# Designing a minibinder against a pyridoxamine 5'-phosphate oxidase family protein

A surface that mixes charged side chains, small nonpolar groups and exposed backbone poses a problem of fit: a binder must cover the nonpolar parts while leaving the polar ones with partners or water. Such a site occurs on our target, a pyridoxamine 5'-phosphate oxidase family protein from Microbispora. All structures and outcomes here are model predictions, plausible but not verified by experiment.

Target sequence: MLRALEPRECLCLVASGGVGRVAFTGPTGPVVLPVNYTIHRGNVVFRTRLGGSIGEGALESATTMIGFEVDHIDEARREGWSVLIQGPACPVAPDELPVPGLEPWSGGDRGLYIRIVPRHITGRRIHGF

Starting 90-residue binder: GKKKGEKLFMSFLKAMMSLLPEEDREAMLEVMKENPEIMEDMLKDAEEMVEEYKDEDDEMVFASFVAESPELFKDLEKFMKEYKKEKKKQ

Here is the predicted structure of the unmutated complex.
Amino acid sequence: MLRALEPRECLCLVASGGVGRVAFTGPTGPVVLPVNYTIHRGNVVFRTRLGGSIGEGALESATTMIGFEVDHIDEARREGWSVLIQGPACPVAPDELPVPGLEPWSGGDRGLYIRIVPRHITGRRIHGF
Amino acid sequence: GKKKGEKLFMSFLKAMMSLLPEEDREAMLEVMKENPEIMEDMLKDAEEMVEEYKDEDDEMVFASFVAESPELFKDLEKFMKEYKKEKKKQ
Repeated sequence: MLRALEPRECLCLVASGGVGRVAFTGPTGPVVLPVNYTIHRGNVVFRTRLGGSIGEGALESATTMIGFEVDHIDEARREGWSVLIQGPACPVAPDELPVPGLEPWSGGDRGLYIRIVPRHITGRRIHGF
Repeated sequence: GKKKGEKLFMSFLKAMMSLLPEEDREAMLEVMKENPEIMEDMLKDAEEMVEEYKDEDDEMVFASFVAESPELFKDLEKFMKEYKKEKKKQ
């Protein structure tokens, strides 16, 4: 059974950060990738590798929407929730780094930090799946 | 302002209560009643957040409040577990 969640319920569920999934249109079709994320100044922020297709595409259009999904599923109890946040994505400016909860990795790898402005927030509680 | 902070805090409580299983809501209400200092601290945090982000929209302020105060839910959950333990003992 699914119950729709209100936006503020959704925001409470995702507030602690963790692992989520970003979804966007790539050159060979839809792409879904796992990311470590945090909520920073009301936006979803995640880190990706330089040269990724999301970094190249999302920066050219402020109206391009990408999806971001977080869930928690307890398969033994057949319960959980999922949250979908949709909005425009843009790079985090260098003067806003580091983002708390998404520390730069050591070892010389460079990442690109992307923020998603939550424009549409939907979610559902899952029971008895 | 003070009124805007109260609205933020009450909105958070409403969302949190709706996320709790129904059997836990009465326990949470008793914990809130028995721990007014924690409620006052959380209200202060909400008031400070509203002032810090006074030019931002309400949903951004709400998301920031919940994200930057990660111990809020943990403290209440801890006290709720303690309350349920004491109730089992009578």

The site comprises a target helix bearing R8, E9, L11, C12, L13 and A15, strand residues I39 and R125, and loop residues including S16, R41 and G42. The binder meets it mainly through helices 1 and 4. Each variant carries binder substitutions and is compared with the current lead, the best design so far.

## Helix 4 and the target helix

The first substitution is F62->L. In the starting binder, F62 lies against target R8, L11 and C12. If it were made, binding would probably be severely compromised. The model finds no reliable bound arrangement, so new contacts cannot be assigned. Leucine is also hydrophobic, but probably cannot span this patch as a flat aromatic ring does.

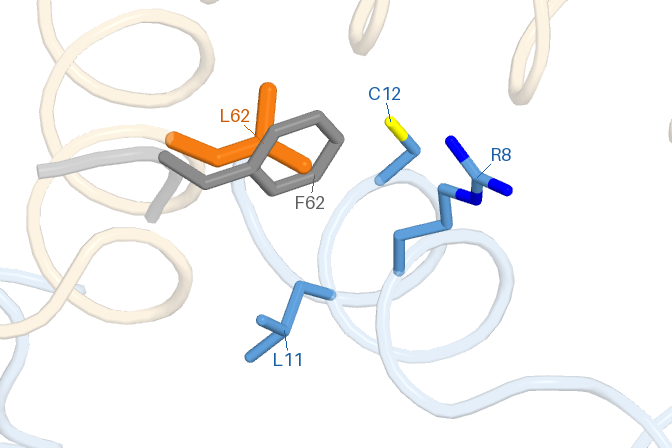
F62->L beside target R8, L11 and C12, with the old side chain gray, the new one orange and target residues blue. Each close-up shows one of several predicted models, with close polar atoms joined by dashes; the text follows the consensus of the predictions, so the two can differ.

In S64->Y/V66->A, the original serine hydrogen-bonds to the backbone of target G42, and the valine touches target C12 and A15. Binding drops sharply, per the model. Y64 rests on target R41 and G42 without that hydrogen bond, A66 only grazes the valine's partners, and binder A15 loses target R8. Either substitution could be responsible.

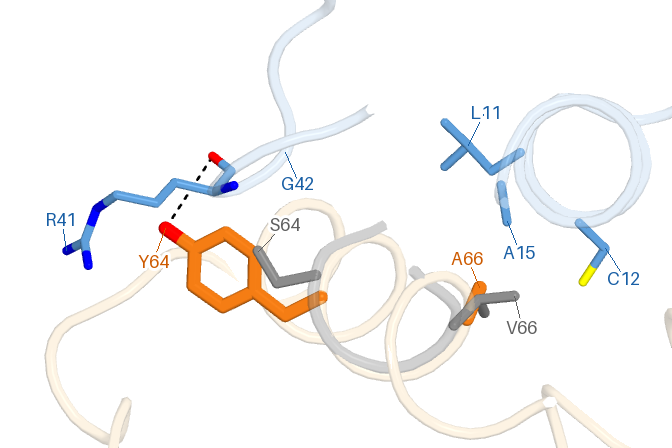
S64->Y/V66->A with target L11, C12, A15, R41 and G42.

E59->A/V66->M replaces the same valine and a glutamate that lies along target R8, forming a salt bridge. Against the current lead, this variant loses heavily on predicted affinity. No dependable complex emerges. Removing the charge pair and lengthening residue 66 are both plausible causes.

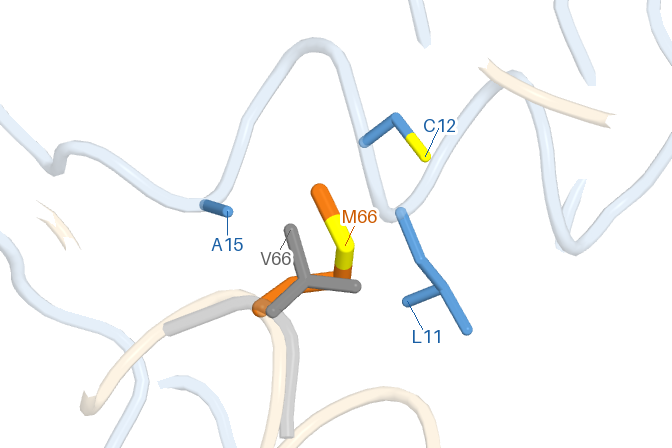
V66->M with target L11, C12 and A15.

V66->A now appears alone, trimming the side chain that touches target C12 and A15. With this substitution, binding would probably improve, and the variant becomes the current lead. A66 retains target C12, while binder S11 no longer nestles against target R8. Contacts alone do not explain the gain, though a smaller residue may let the helices settle together. The result also implicates Y64 in the earlier paired loss.

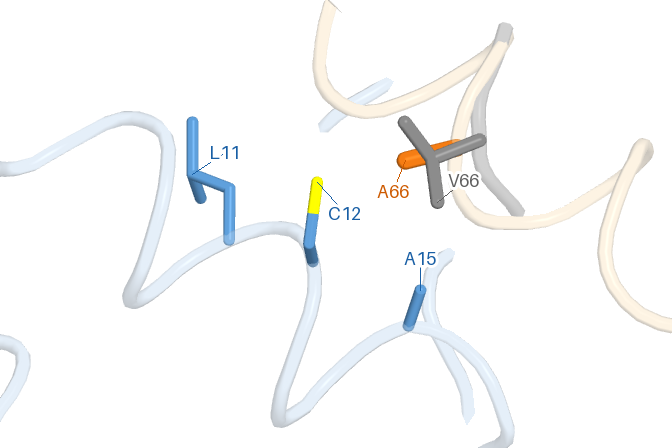
V66->A with target L11, C12 and A15.

E59->R/A66->R alters the salt bridge to target R8 and the alanine contact with target C12. Modelled binding falls steeply, and no credible docking remains. R59 would face a like charge, while R66 would bring a long, charged chain into a tight spot; either could account for the loss.

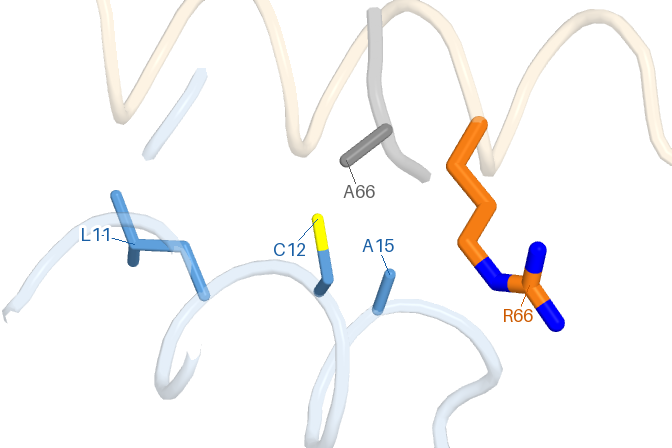
A66->R, overlaid on the earlier design's pose, with target L11, C12 and A15.

E59->R/A66->M changes those same contacts, this time keeping residue 66 nonpolar. The variant falls far behind the current lead in predicted affinity, again without a trustworthy complex. A charge at 66 is therefore unnecessary for the loss, but the reversal at 59 and methionine's bulk remain entangled.

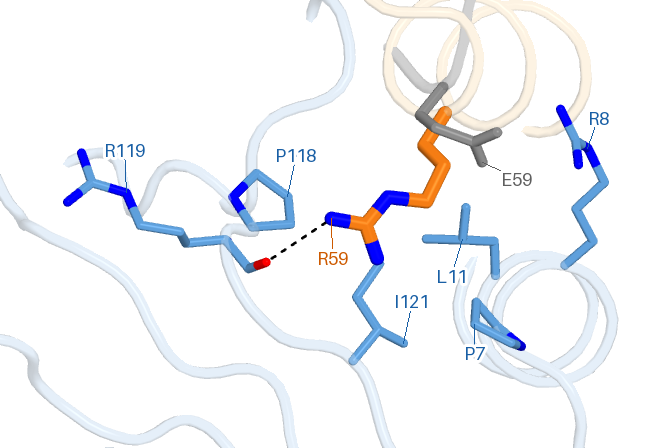
E59->R with target P7, R8, L11, P118, R119 and I121.

## The rim of the site

E56->Q/A67->F changes a loop residue with no persistent target contact and an alanine resting on target I39. Binding would probably be greatly weakened. Q56 stays unengaged, while F67 reaches target A15 as well as I39. The ring is the likelier culprit, perhaps wedging the surfaces apart: added contact need not mean better fit.

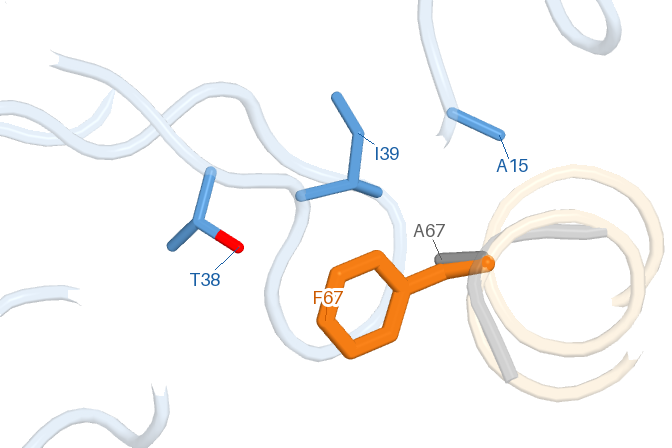
A67->F with target A15, T38 and I39.

M16->N/P70->A replaces a helix 1 methionine touching target C12 and a helix 4 proline with no lasting target contact. Binding rises, per the model, and this variant becomes the current lead, retaining A66. N16 still touches target C12, A70 meets target A15 and S16, and A66 eases away from target C12. Alanine restores the backbone NH that proline lacks and may regularize the helix, but neither substitution can be credited separately.

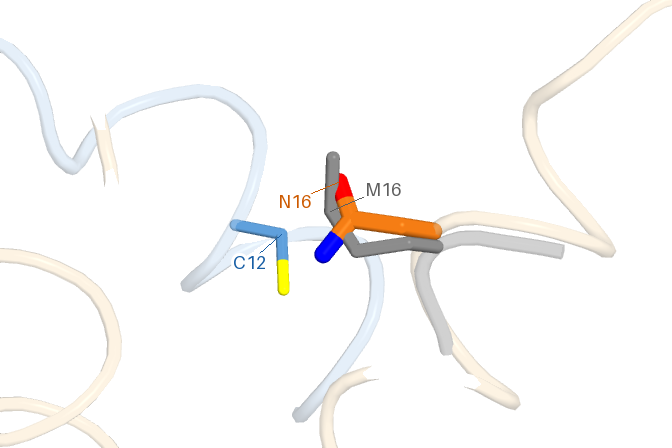
M16->N with target C12.

## Facing the target's R41 loop

M60->Q replaces a methionine lying on target R41 and G42. The variant ties with the current lead on predicted affinity and is not kept. Q60 hydrogen-bonds to target N43, perhaps compensating for the lost packing.

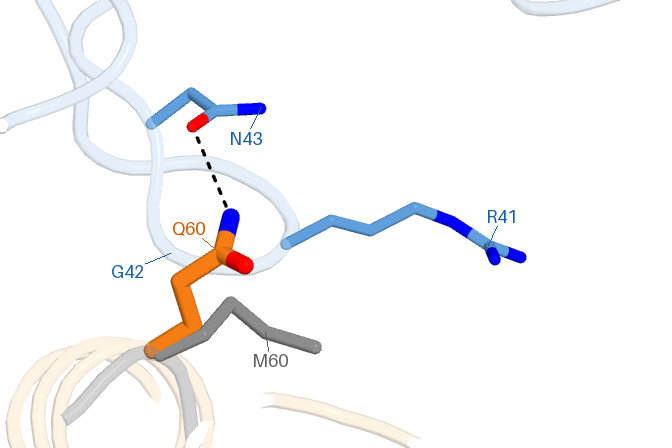
M60->Q with target R41, G42 and N43.

S64->D/S69->N changes the serine bonded to the target G42 backbone and another that makes no regular target contact. Binding would probably be little affected. D64 lies against target R41 and hydrogen-bonds to its backbone, while N69 stays free. Binder K74 gains a hydrogen bond to target S16 as A70 loses that neighbor. Unlike tyrosine, a short polar residue seems able to preserve a backbone bond here.

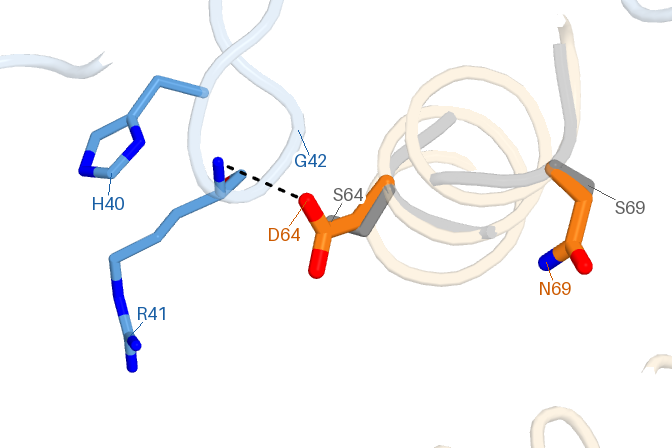
S64->D/S69->N with target H40, R41 and G42.

## Around target R8 and C12

F12->Y/F62->L alters a ring resting on target C12 and the ring spanning target R8, L11 and C12. Binding drops, per the model. Y12 keeps its contact, but L62 holds only target R8. A66 regains target C12, and A70 loses target A15. Reduced coverage at 62 is the likely cause, consistent with F62->L alone, although the tyrosine may contribute.

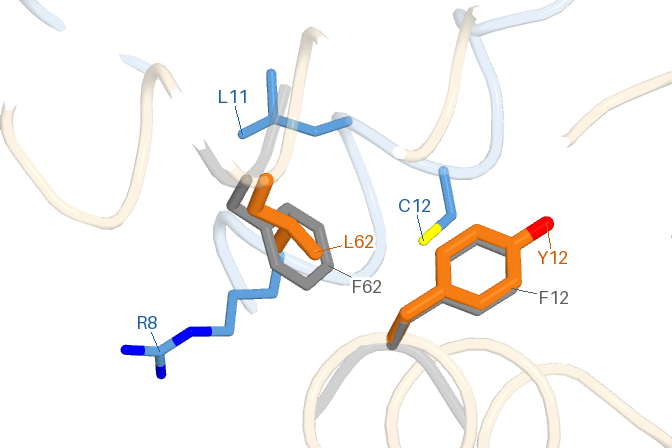
F12->Y/F62->L with target R8, L11 and C12.

S11->G/F12->L replaces a serine hydrogen-bonded to target R8 and the ring on target C12. Predicted affinity is about level with the current lead, which stays. Both new residues merely brush their partners, suggesting that these helix 1 contacts matter less than those of F62.

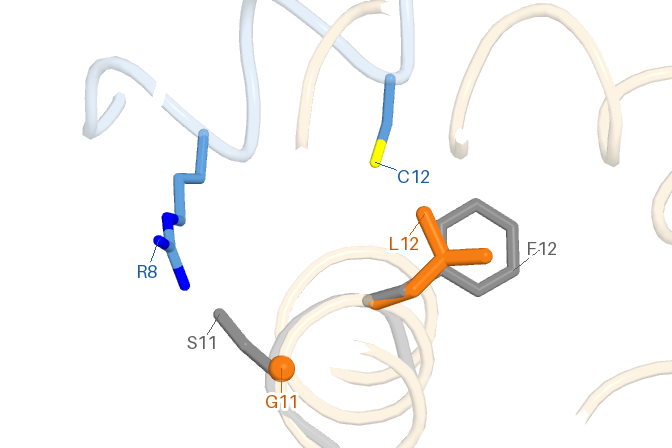
S11->G/F12->L with target R8 and C12.

## Along the length of helix 4

D58->E lengthens an acidic residue that scarcely reaches target R8. Binding would probably be unchanged. E58 remains just as marginal, so the extra methylene apparently brings no useful charge pair.

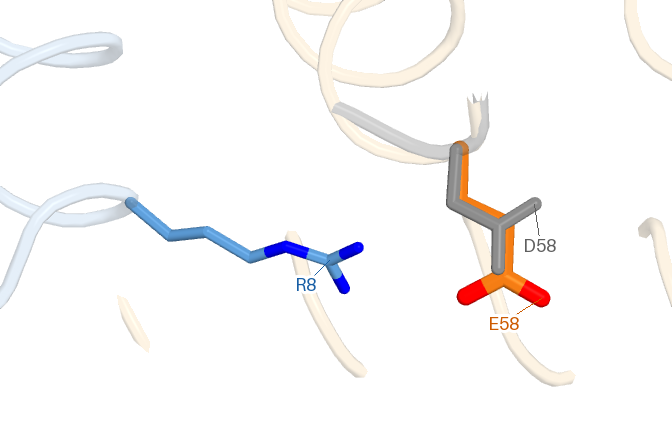
D58->E with target R8.

E86->K reverses a charge that has no stable target partner. Binding holds steady, per the model. K86 also finds no partner, as expected of a position away from the interface.

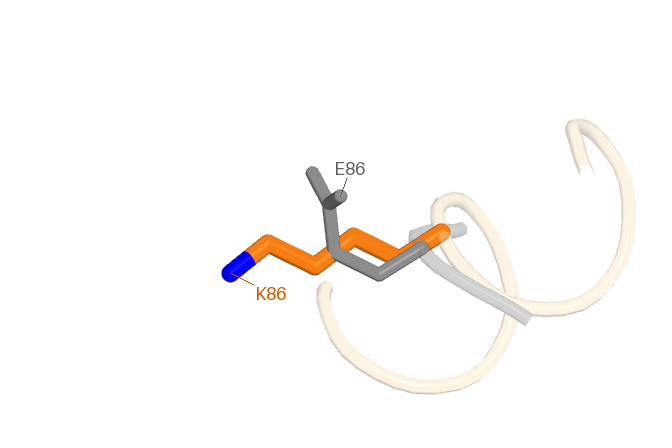
E86->K, with no target residue near enough to draw.

E59->R/A66->S replaces the glutamate paired with target R8 and an alanine now only skimming target L11, C12 and A15. The variant loses by a wide margin on predicted affinity, with no well-defined complex. Because serine is small, bulk at 66 is an unlikely explanation. Charge reversal at 59 becomes the leading suspect, although serine's polarity is not excluded.

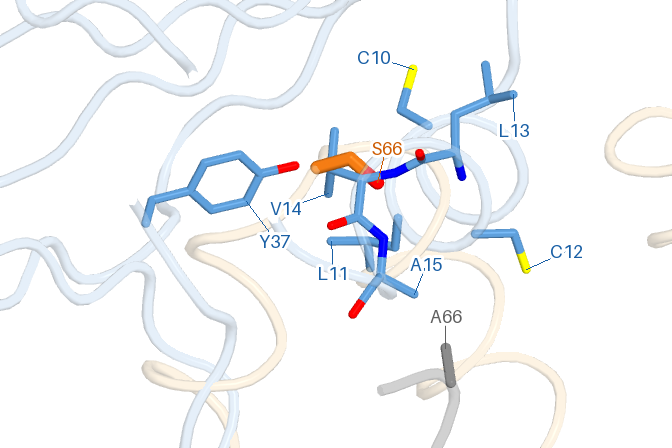
A66->S, overlaid on the earlier design's pose, with target residues C10 through A15 and Y37.

## Contacts with target E9 and the R41 loop

S18->N/S64->D changes serines that hydrogen-bond to target E9 and the target G42 backbone, respectively. Binding would probably stay much the same. N18 keeps target E9, D64 again touches target R41 and bonds to its backbone, and binder K74 again reaches target S16. The new bonds appear to be an even exchange.

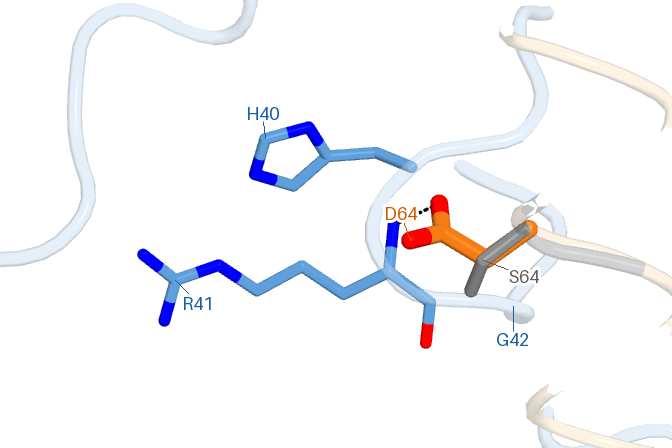
S64->D with target H40, R41 and G42.

D41->K/M60->Q alters a helix 3 residue with no sustained target contact and the methionine on target R41 and G42. Modelled binding is essentially unchanged. K41 remains unengaged, and Q60 touches target G42 without bonding to target N43. That bond is therefore probably not why glutamine is tolerated; the position may simply be permissive.

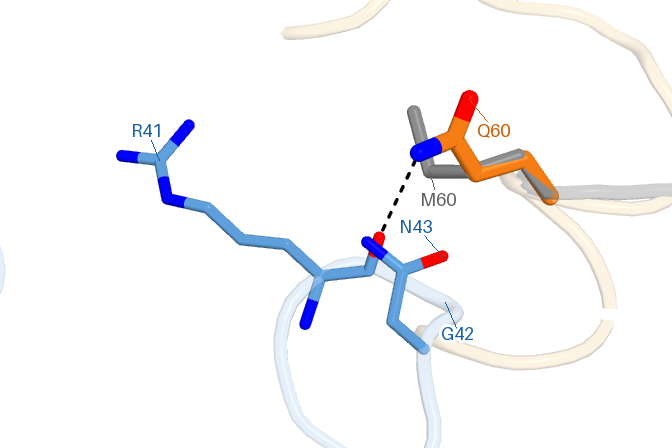
M60->Q with target R41, G42 and N43.

S18->N alone replaces the hydroxyl bonded to target E9. The variant matches the current lead in predicted affinity and is not adopted. N18 preserves the bond, presumably because an amide can also donate to a carboxylate.

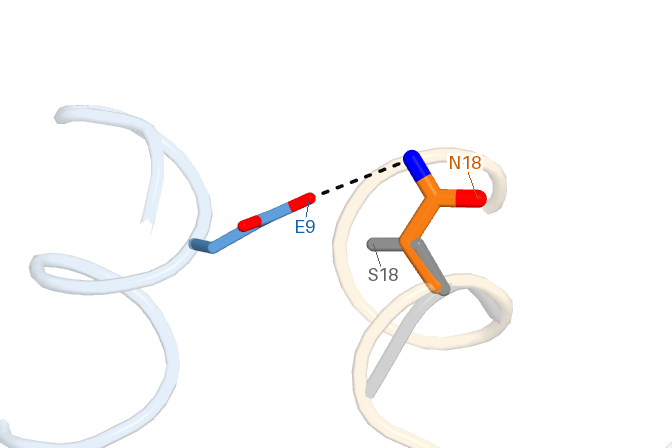
S18->N with target E9.

## The complete interface

The best design carries M16->N/V66->A/P70->A. It is predicted to bind better than the starting binder, and its interface is modelled with confidence.

Final sequence: GKKKGEKLFMSFLKANMSLLPEEDREAMLEVMKENPEIMEDMLKDAEEMVEEYKDEDDEMVFASFAAESAELFKDLEKFMKEYKKEKKKQ

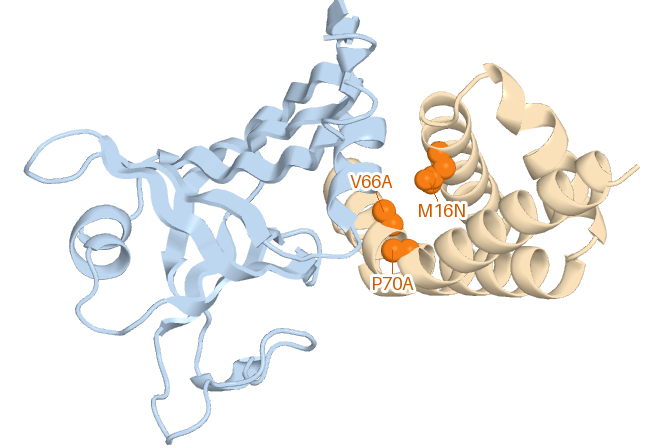
The final complex, with the target pale blue, the binder pale orange and side chains that differ from the start as orange spheres.

The predictions favor an aromatic ring at binder position 62, covering target R8, L11 and C12, and an acidic residue at 59, paired with target R8. They disfavor leucine at 62 and probably arginine at 59, though 59 never changes without 66.

Elsewhere on helix 4, they favor small side chains: alanine over valine at 66, alanine at 67 against target I39, and serine or aspartate at 64 to bond with the target loop's backbone. Large rings at 64 or 67 appear best avoided. Alanine at 70, facing target A15 and S16, is favored together with asparagine at 16.

On helix 1, either serine or asparagine at 18 can serve target E9. Binder A15 rests on target R8 and E9, and L19 touches target E9 and L13 and makes a backbone hydrogen bond with target R125. These residues, like binder Y53 and A63, persist in the modelled interface but are never varied. Binder positions 11, 12, 58 and 60 appear to allow some freedom.